# Side-chain edits at the interface of a minibinder and a PadR family regulator

## The starting design

The starting design is a 68-residue minibinder directed at a PadR family transcriptional regulator from Sporichthya. All structures and outcomes described here come from computational prediction, and none has been measured in the laboratory.

Target sequence: MGHAVRMELQVHARVVLGVLCVEGPAHGFALARKLSPEAELGRAWSVSRPQVYRAIEQLAEAGFARAGEVESGSRGPGRTPFQITAAGTRTAREWFDQPVDHLRDARSELLIKLMLRDRMGLPRSPFIDQQYQVFVDLTDALVKRSDADPADLVAMWRAEMARGVLAAIGRLRSG

Starting binder sequence: MDIFDILSPEQGFYFVVDLAEPELAAELKKEYKAMKAAGASDAELKALFKKYRDAANKEYDEKNGNNQ

Predicted complex (target, then binder):
């Protein structure tokens, strides 16, 4: 039995794909600056320069991004820009509409996804409502586990963190 | 497949120059120029780019490796 060689994109590659989709062609240096801790997107979740470049490699290998002609500025060094492909655009649009399945990804992948959706002008509903329902179900499960074993500090901690995330998403739904 | 199999030598060169800190980028620029003048093959240039990419990533990790 052969294994499919195609690997699912890492979260950093999905984020970089989203940035290319929303903001257009960019070289790796510009992408890294947009995702640095000092930048608006990087405040949500910073992606290191090596990880941005690794993400570009993954996207190019998967056919979701392609290199353009080297851009020689009159006052700057030449740079290799990357642009999203048609396949990449389809993948990014699917990613934008897909709820995050795990609470641990709420402060990172979900938050950046919401910011990129806003920049693209996508309405919050129905996506934010779907995301809320996923996390309602997960929060209910965590609370049940915590209630079942009051001495389990880990279960309690996770339940309280989940309540906080759900409250934040609820505020986005109301406005 | 490696990204340097996809990129032209010029595209690969600038990809790594942008990744590397200025001092390492300057070393790459010097070696690239010498290898081009010597008639290096695309395979030799690809190996050069892989070497410098790995060095750039290592340099970054050493400067920032204690932040998790």
């Amino acid at each position: 039995m052969g294994h499919a060689v195609r690997m699912e994109l890492q979260v950093h590659a999905r984020v970089v794909l989203g940035v290319l989709c929303v903001e257009g062609p960019a070289h790796g240096f510009a992408l890294a600056r947009k995702l640095s801790p000092e930048a608006e997107l990087g405040r949500a979740w910073s992606v290191s320069r090596p990880q941005v470049y690794r993400a570009i490699e993954q996207l190019a290998e998967a056919g979701f991004a392609r290199a353009g002609e080297v851009e020689s500025g009159s006052r700057g060094p030449g740079r290799t820009p990357f642009q999203i492909t048609a396949a990449g655009t389809r993948t990014a649009r699917e990613w934008f509409d897909q709820p995050v399945d795990h609470l641990r990804d709420a402060r990172s992948e979900l938050l950046i996804k919401l910011m990129l959706r806003d920049r693209m002008g996508l309405p919050r509903s129905p996506f934010i409502d779907q995301q809320y329902q996923v996390f309602v179900d997960l929060t209910d499960a965590l609370v049940k586990r915590s209630d079942a074993d009051p001495a389990d500090l880990v279960a309690m901690w996770r339940a309280e963190m989940a309540r906080g995330v759900l409250a934040a998403i609820g505020r986005l739904r109301s406005g | 497949m490696d990204i340097f199999d996809i990129l032209s030598p010029e595209q690969g060169f600038y990809f790594v120059v942008d990744l590397a800190e200025p001092e390492l980028a300057a070393e790459l620029k010097k070696e690239y120029k010498a290898m081009k003048a010597a008639g290096a093959s695309d395979a030799e240039l690809k190996a050069l780019f892989k070497k410098y990419r790995d060095a750039a990533n290592k340099e970054y990790d050493e400067k920032n490796g204690n932040n998790q």

The binder lies against a target helix and the strands and loops beside it. From binder helix 1, Phe15 rests on target Tyr53, Ile56, Glu57 and Phe82, while Tyr14 and Asp18 reach the target loop around Arg79. In the binder's N-terminal loop, Ile3, Ile6 and Leu7 cover a patch that includes target Ala60 and Phe82. Binder helix 3 contributes Arg53, which pairs with target Glu57, and Tyr60, which lies on target Ser48 and Pro50.

Each trial makes one edit to the parent sequence, the best design up to that point, and is compared with it.

## Aromatic positions in helices 1 and 3

Trial 1 changes binder phenylalanine 15 to tryptophan, which is expected to enhance affinity. The larger ring keeps the contacts with target Tyr53, Ile56, Glu57 and Phe82 and adds a hydrogen bond to Glu57. Tryptophan plausibly suits this site because it offers a broad nonpolar face together with a ring NH for the neighboring acid. Trp15 enters the parent sequence.

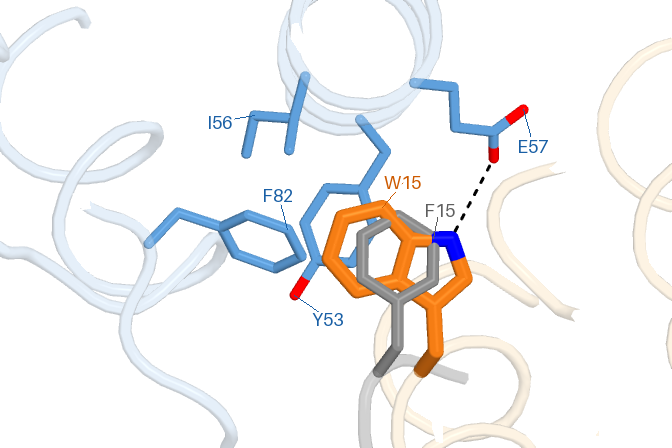
Binder phenylalanine 15 (gray) to tryptophan (orange), with target Tyr53, Ile56, Glu57 and Phe82 (blue). The close-ups each come from a single predicted structure, whose polar contacts are dashed; the text counts only contacts that most of the models share.

In trial 2, binder tyrosine 14 to tryptophan is expected to make little difference. In the current parent, the tyrosine rests on target Pro77, and tryptophan extends that contact to Gly78. A little more ring surface against this loop apparently adds little, and Tyr14 stays.

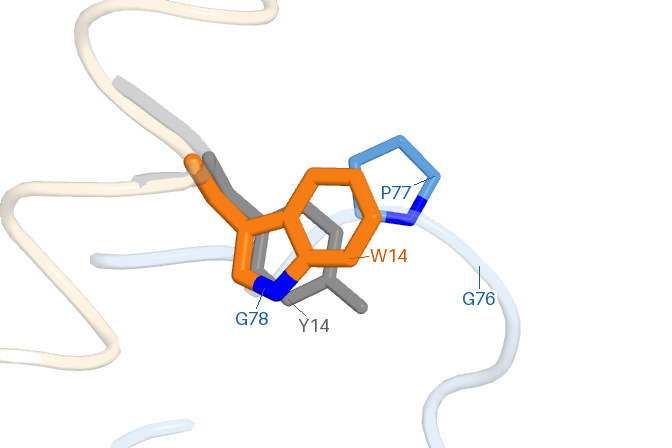
Tyrosine 14 to tryptophan, beside target Gly76, Pro77 and Gly78.

Binder tyrosine 60 to leucine, in trial 3, is expected to hurt. Tyrosine lies against target Ser48 and Pro50 and hydrogen bonds to the serine, whereas leucine touches only Pro50. Its shorter reach and lack of a hydroxyl probably both matter at this partly polar site. The parent keeps Tyr60.

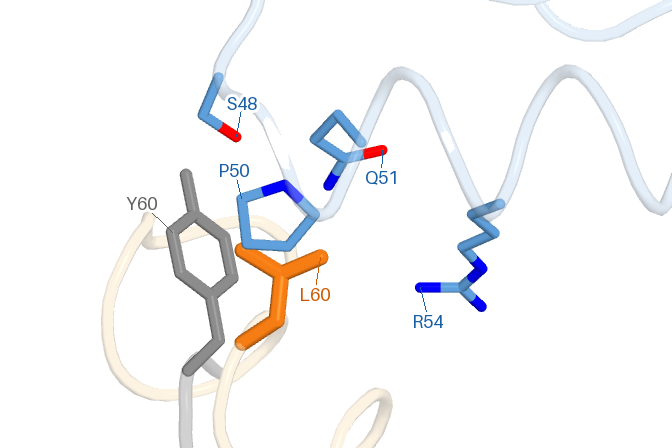
Tyrosine 60 to leucine, with target Ser48, Pro50, Gln51 and Arg54.

## The loop after helix 1 and position 50 of helix 3

Trial 4 changes binder alanine 20 to serine, and predicted affinity is essentially unchanged. Neither residue makes consistent contact with the target, so the added hydroxyl has no evident partner there. The edit is not kept.

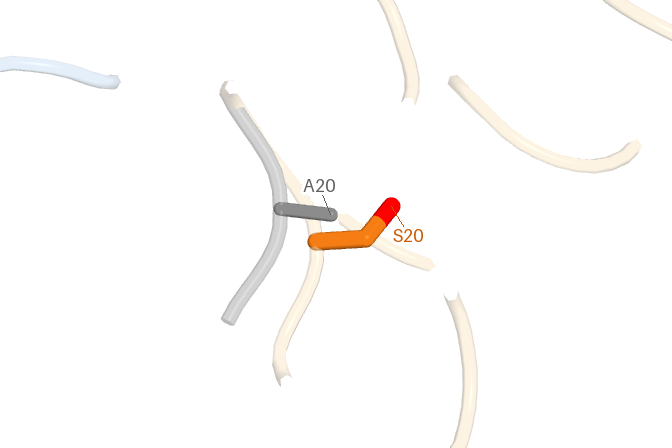
Alanine 20 to serine, with no target residue near enough to be drawn.

In trial 5, binder lysine 50 to arginine is expected to help. Neither side chain has a lasting contact with the target. Elsewhere, binder Tyr14 gains contact with target Gly78 and Arg79, and binder Gln11 loses a hydrogen bond to target Thr80. Any benefit seems indirect, and the contacts do not establish its cause. Arg50 is carried forward with Trp15.

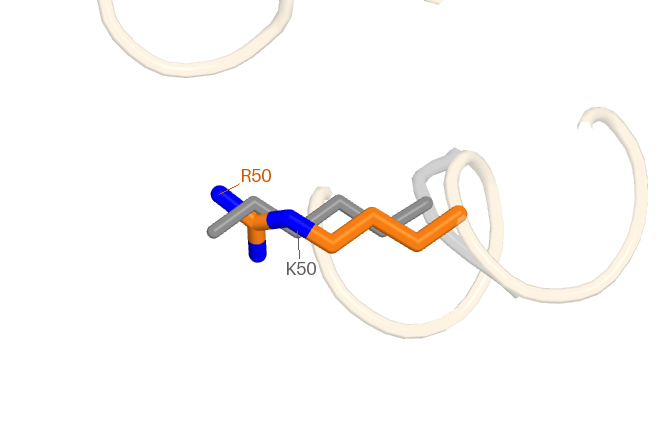
Lysine 50 to arginine, with no target residue within drawing distance.

## The N-terminal loop and the two interface helices

Trial 6 changes binder isoleucine 3 to histidine and is expected to reduce affinity sharply. Isoleucine contacts target Glu57 and Phe82, and its backbone hydrogen bonds to target Glu61. Histidine retains only the Glu57 contact, which suggests that a polar ring is a poor substitute for a branched hydrocarbon against Phe82. Ile3 remains.

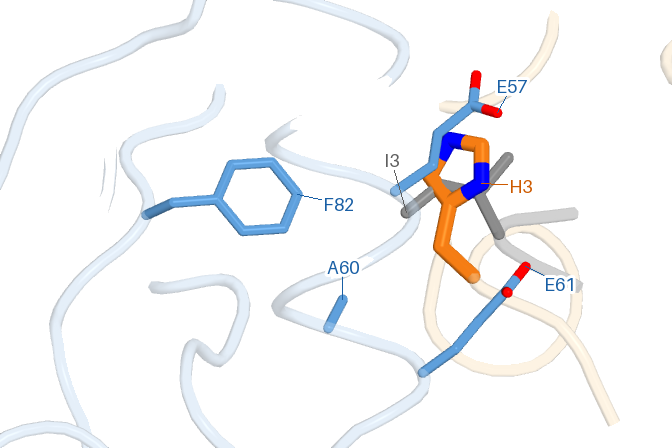
Isoleucine 3 to histidine, near target Glu57, Ala60, Glu61 and Phe82.

Binder tryptophan 15 to leucine, in trial 7, is expected to hurt severely. The variant has no reliably predicted placement on the target, so its contacts cannot be described. Leucine is smaller and has no side-chain hydrogen-bond donor, and it probably cannot bridge target Tyr53, Ile56, Glu57 and Phe82 as tryptophan does. The parent is unchanged.

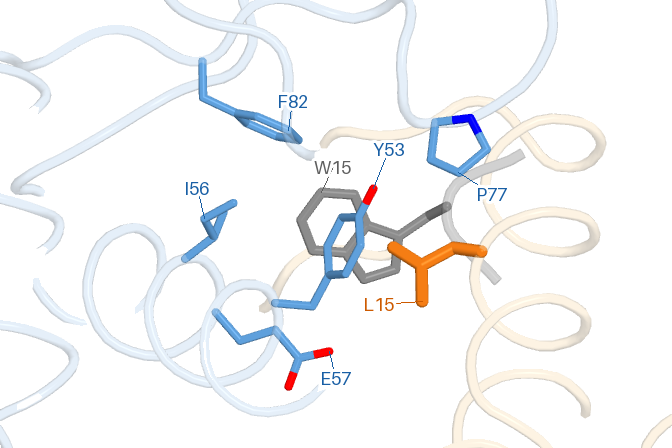
Tryptophan 15 to leucine, with target Tyr53, Ile56, Glu57, Pro77 and Phe82.

In trial 8, binder aspartate 61 to glutamate is expected to reduce affinity greatly. In the parent, the aspartate forms a salt bridge with target Arg54, but glutamate finds no stable partner. Binder Asn57 also loses contact with that arginine, and binder Tyr60 loses its hydrogen bond to target Ser48. The charge is the same, so the extra methylene likely misplaces the carboxylate. Asp61 is retained.

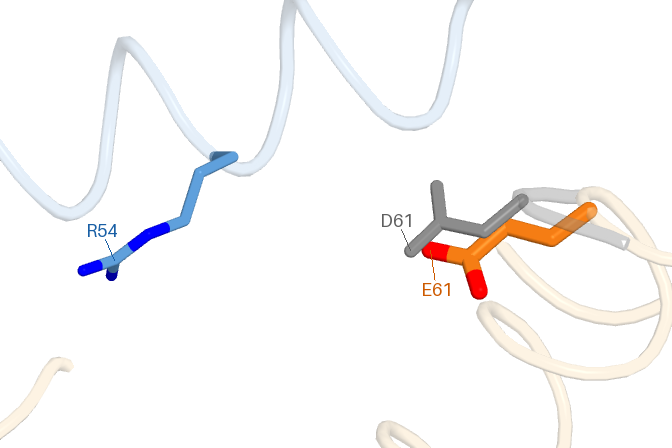
Aspartate 61 to glutamate, beside target Arg54.

Trial 9 returns binder tryptophan 15 to phenylalanine, now with Arg50 present, and is expected to hurt considerably. Phenylalanine still touches target Tyr53, Ile56 and Phe82, but gives up both the packing and the hydrogen bond with Glu57. As in trial 1, nonpolar contact alone appears to use only part of this site. Trp15 stays.

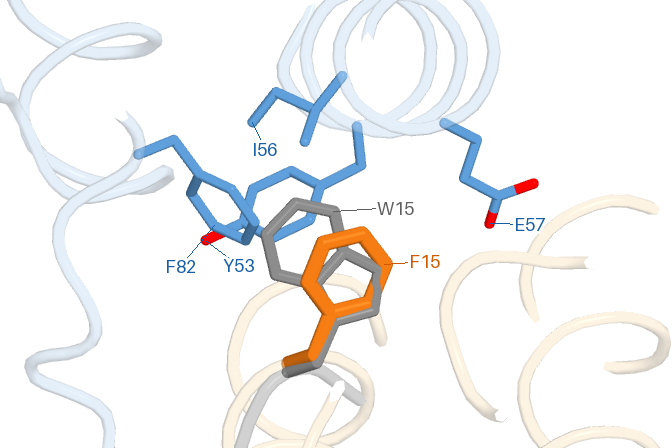
Tryptophan 15 to phenylalanine, among target Tyr53, Ile56, Glu57 and Phe82.

For binder tryptophan 15 to tyrosine, in trial 10, the expected result is a large loss of affinity. Tyrosine hydrogen bonds to target Glu57 and to the backbone of target Tyr53, and rests on Tyr53 and Phe82. However, it no longer packs against Ile56 or Glu57. A hydrogen bond to the acid therefore seems insufficient without the coverage of the larger ring, and the edit is dropped.

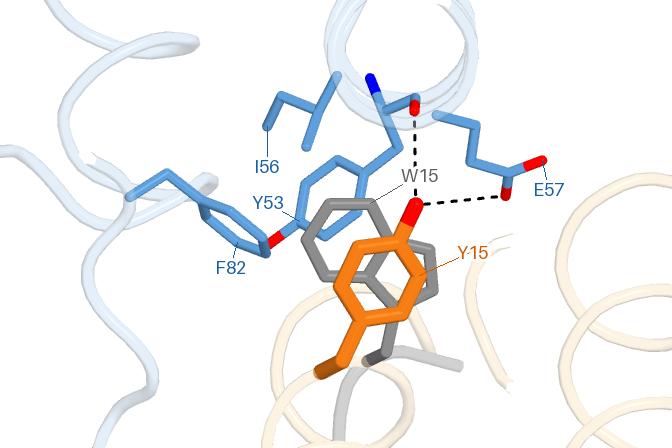
Tryptophan 15 to tyrosine, with target Tyr53, Ile56, Glu57 and Phe82.

Trial 11 changes binder isoleucine 6 to tryptophan, which is expected to hurt substantially. Isoleucine sits on target Ala60, while tryptophan lies against target Arg66 instead. Binder Tyr14 and Asp18 also stop packing on target Arg79. The ring may be too bulky for the spot over Ala60, with effects that spread along the interface. The parent keeps Ile6.

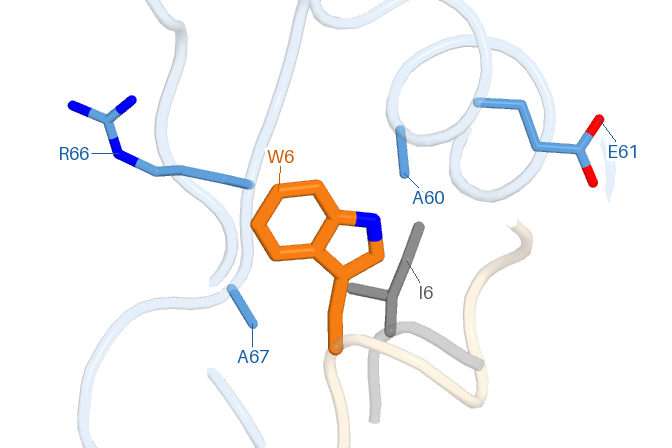
Isoleucine 6 to tryptophan, near target Ala60, Glu61, Arg66 and Ala67.

In trial 12, binder aspartate 18 to tyrosine is expected to reduce affinity. Aspartate forms a salt bridge with target Arg79, contacts target Tyr53 and makes a backbone hydrogen bond to target Arg49. Tyrosine keeps the Tyr53 contact and hydrogen bonds to the backbone of target Pro77, but loses both arginines. A neutral ring probably cannot replace an acid in these basic surroundings, so Asp18 remains.

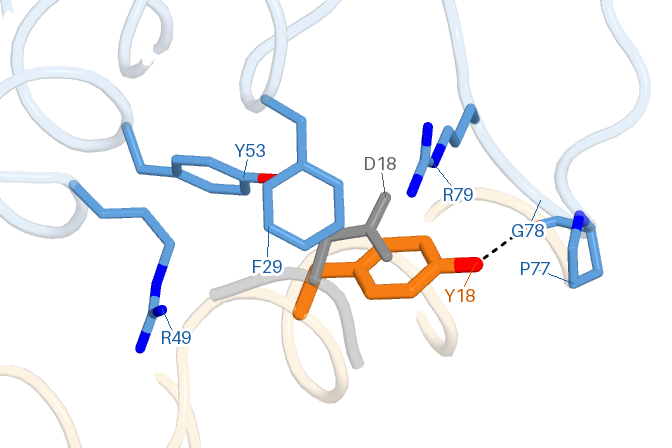
Aspartate 18 to tyrosine, with target Phe29, Arg49, Tyr53, Pro77, Gly78 and Arg79.

Binder leucine 7 to glutamine, in trial 13, is expected to hurt a great deal. Leucine only grazes target Ala67, Thr80 and Phe82, yet the variant cannot be placed on the target with confidence. Such light contacts do not explain the size of the effect. Leucine may help hold the binder's own loop in shape, and it is retained.

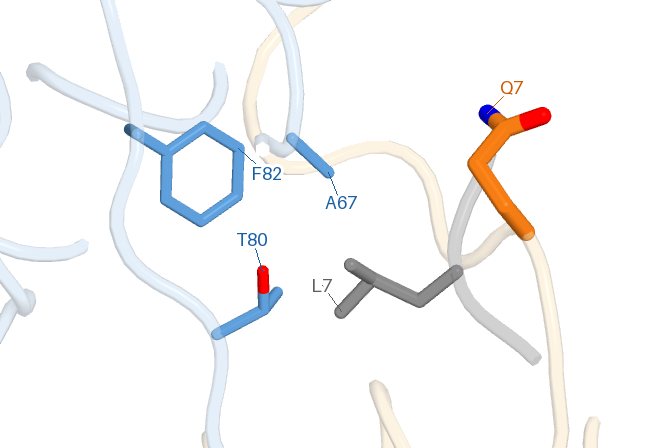
Leucine 7 to glutamine, with the variant overlaid on the parent's pose near target Ala67, Thr80 and Phe82.

## The surface around target Glu57

Trial 14 changes binder asparagine 57 to tyrosine and is expected to enhance affinity. Asparagine touches only target Arg54. Tyrosine lies across target Pro50, Arg54 and Glu57, hydrogen bonding to Glu57 and to the backbone of Arg54. Binder Tyr60 also gains a hydrogen bond to target Gln51. A ring tipped with a hydroxyl appears well matched to this mixed surface, and Tyr57 joins Trp15 and Arg50 in the parent sequence.

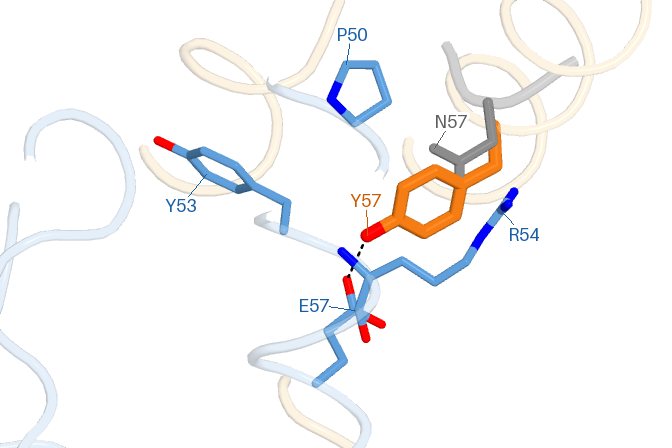
Asparagine 57 to tyrosine, against target Pro50, Tyr53, Arg54 and Glu57.

In trial 15, binder isoleucine 3 to glutamate is expected to reduce affinity steeply. The contact with target Phe82 disappears, and the new carboxylate sits close to the like charge of target Glu57. Binder Trp15 also loses its packing and hydrogen bond with Glu57. Repulsion probably compounds the loss of nonpolar contact, and the edit is discarded.

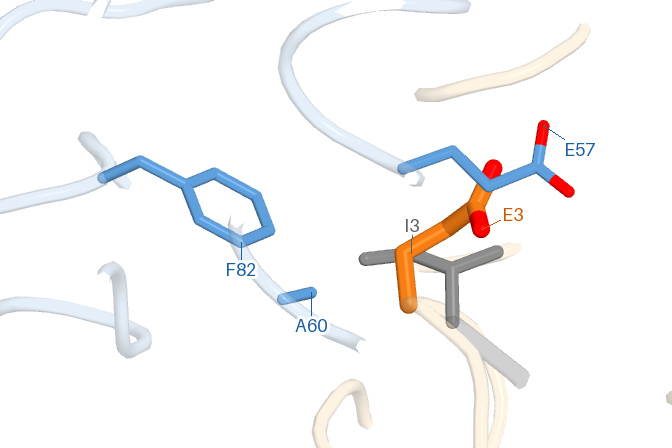
Isoleucine 3 to glutamate, near target Glu57, Ala60 and Phe82.

Trial 16 changes binder isoleucine 3 to lysine, which is expected to hurt. Lysine leaves target Glu57 and Phe82 for target Glu61, while binder Phe4 moves onto target Glu57, Ala60 and Phe82. That replacement may explain why the penalty is smaller than with histidine or glutamate. All three polar residues lose the Phe82 contact, and Ile3 stays.

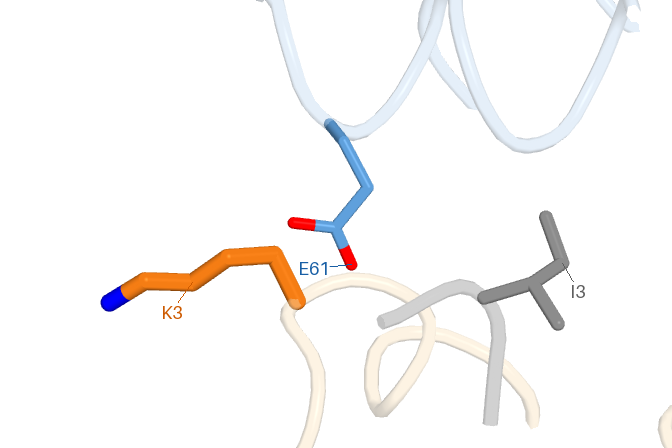
Isoleucine 3 to lysine, beside target Glu61, with the parent binder overlaid on the variant's pose.

With binder tyrosine 57 to lysine, in trial 17, affinity is expected to fall markedly. The ring's packing on target Pro50, Arg54 and Glu57 is lost, along with its hydrogen bonds. Lysine ends up near the positive charge of Arg54 instead of pairing with Glu57, which likely adds repulsion. The parent keeps Tyr57.

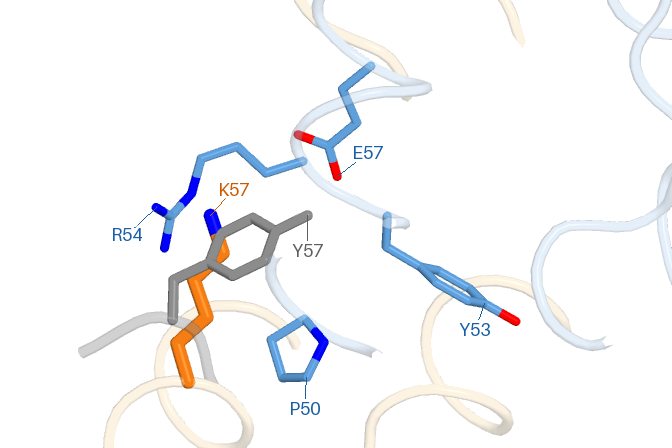
Tyrosine 57 to lysine, with target Pro50, Tyr53, Arg54 and Glu57.

Trial 18 changes binder tryptophan 15 to tyrosine, this time alongside Tyr57, and is expected to hurt greatly. Tyrosine packs on target Tyr53, Glu57 and Phe82 and hydrogen bonds to Glu57 and the Tyr53 backbone. As in trial 10, it misses target Ile56, supporting the inference that the site needs tryptophan's breadth as well as its donor. Trp15 is retained.

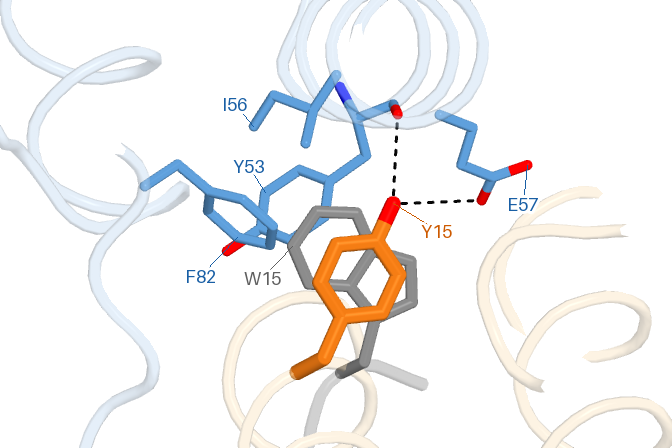
Tryptophan 15 to tyrosine in the Tyr57 parent, with target Tyr53, Ile56, Glu57 and Phe82.

## The resulting complex

The best design is the one from trial 14, which carries phenylalanine 15 to tryptophan, lysine 50 to arginine and asparagine 57 to tyrosine. Its interface is predicted with confidence, and its expected affinity is far higher than that of the starting design.

Final binder sequence: MDIFDILSPEQGFYWVVDLAEPELAAELKKEYKAMKAAGASDAELKALFRKYRDAAYKEYDEKNGNNQ

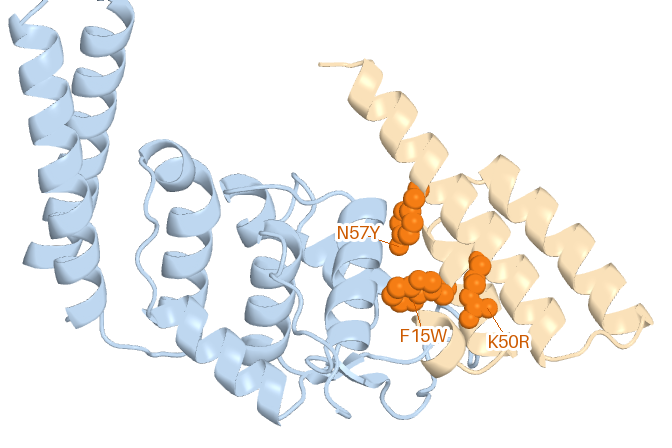
The whole final complex, with the target in pale blue, the binder in pale orange and the side chains that differ from the start as orange spheres.

## What this target wants from a binder

The predictions favor aromatic side chains that both cover the target helix and hydrogen bond to it. Binder position 15 prefers tryptophan, which spans target Tyr53, Ile56 and Phe82 while bonding to Glu57. Tyrosine suits binder position 57, over target Pro50, Arg54 and Glu57, and binder position 60, beside target Ser48, Pro50 and Gln51.

Short acids are favored opposite the target's arginines, with binder Asp18 facing Arg79 and binder Asp61 facing Arg54. The binder's N-terminal loop does best with aliphatic residues: Ile3 on target Phe82, Ile6 on target Ala60, and Leu7 despite its light contact. Arginine is preferred to lysine at binder position 50 for unclear reasons, while the edits tried at binder positions 14 and 20 are neutral.

The predictions argue against smaller residues at binder positions 15 and 60, polar residues at 3 and 7, a bulky ring at 6, loss of the acid at 18 and a longer acid at 61. They also disfavor placing a negative charge beside target Glu57 from binder position 3, or a positive charge beside target Arg54 from binder position 57.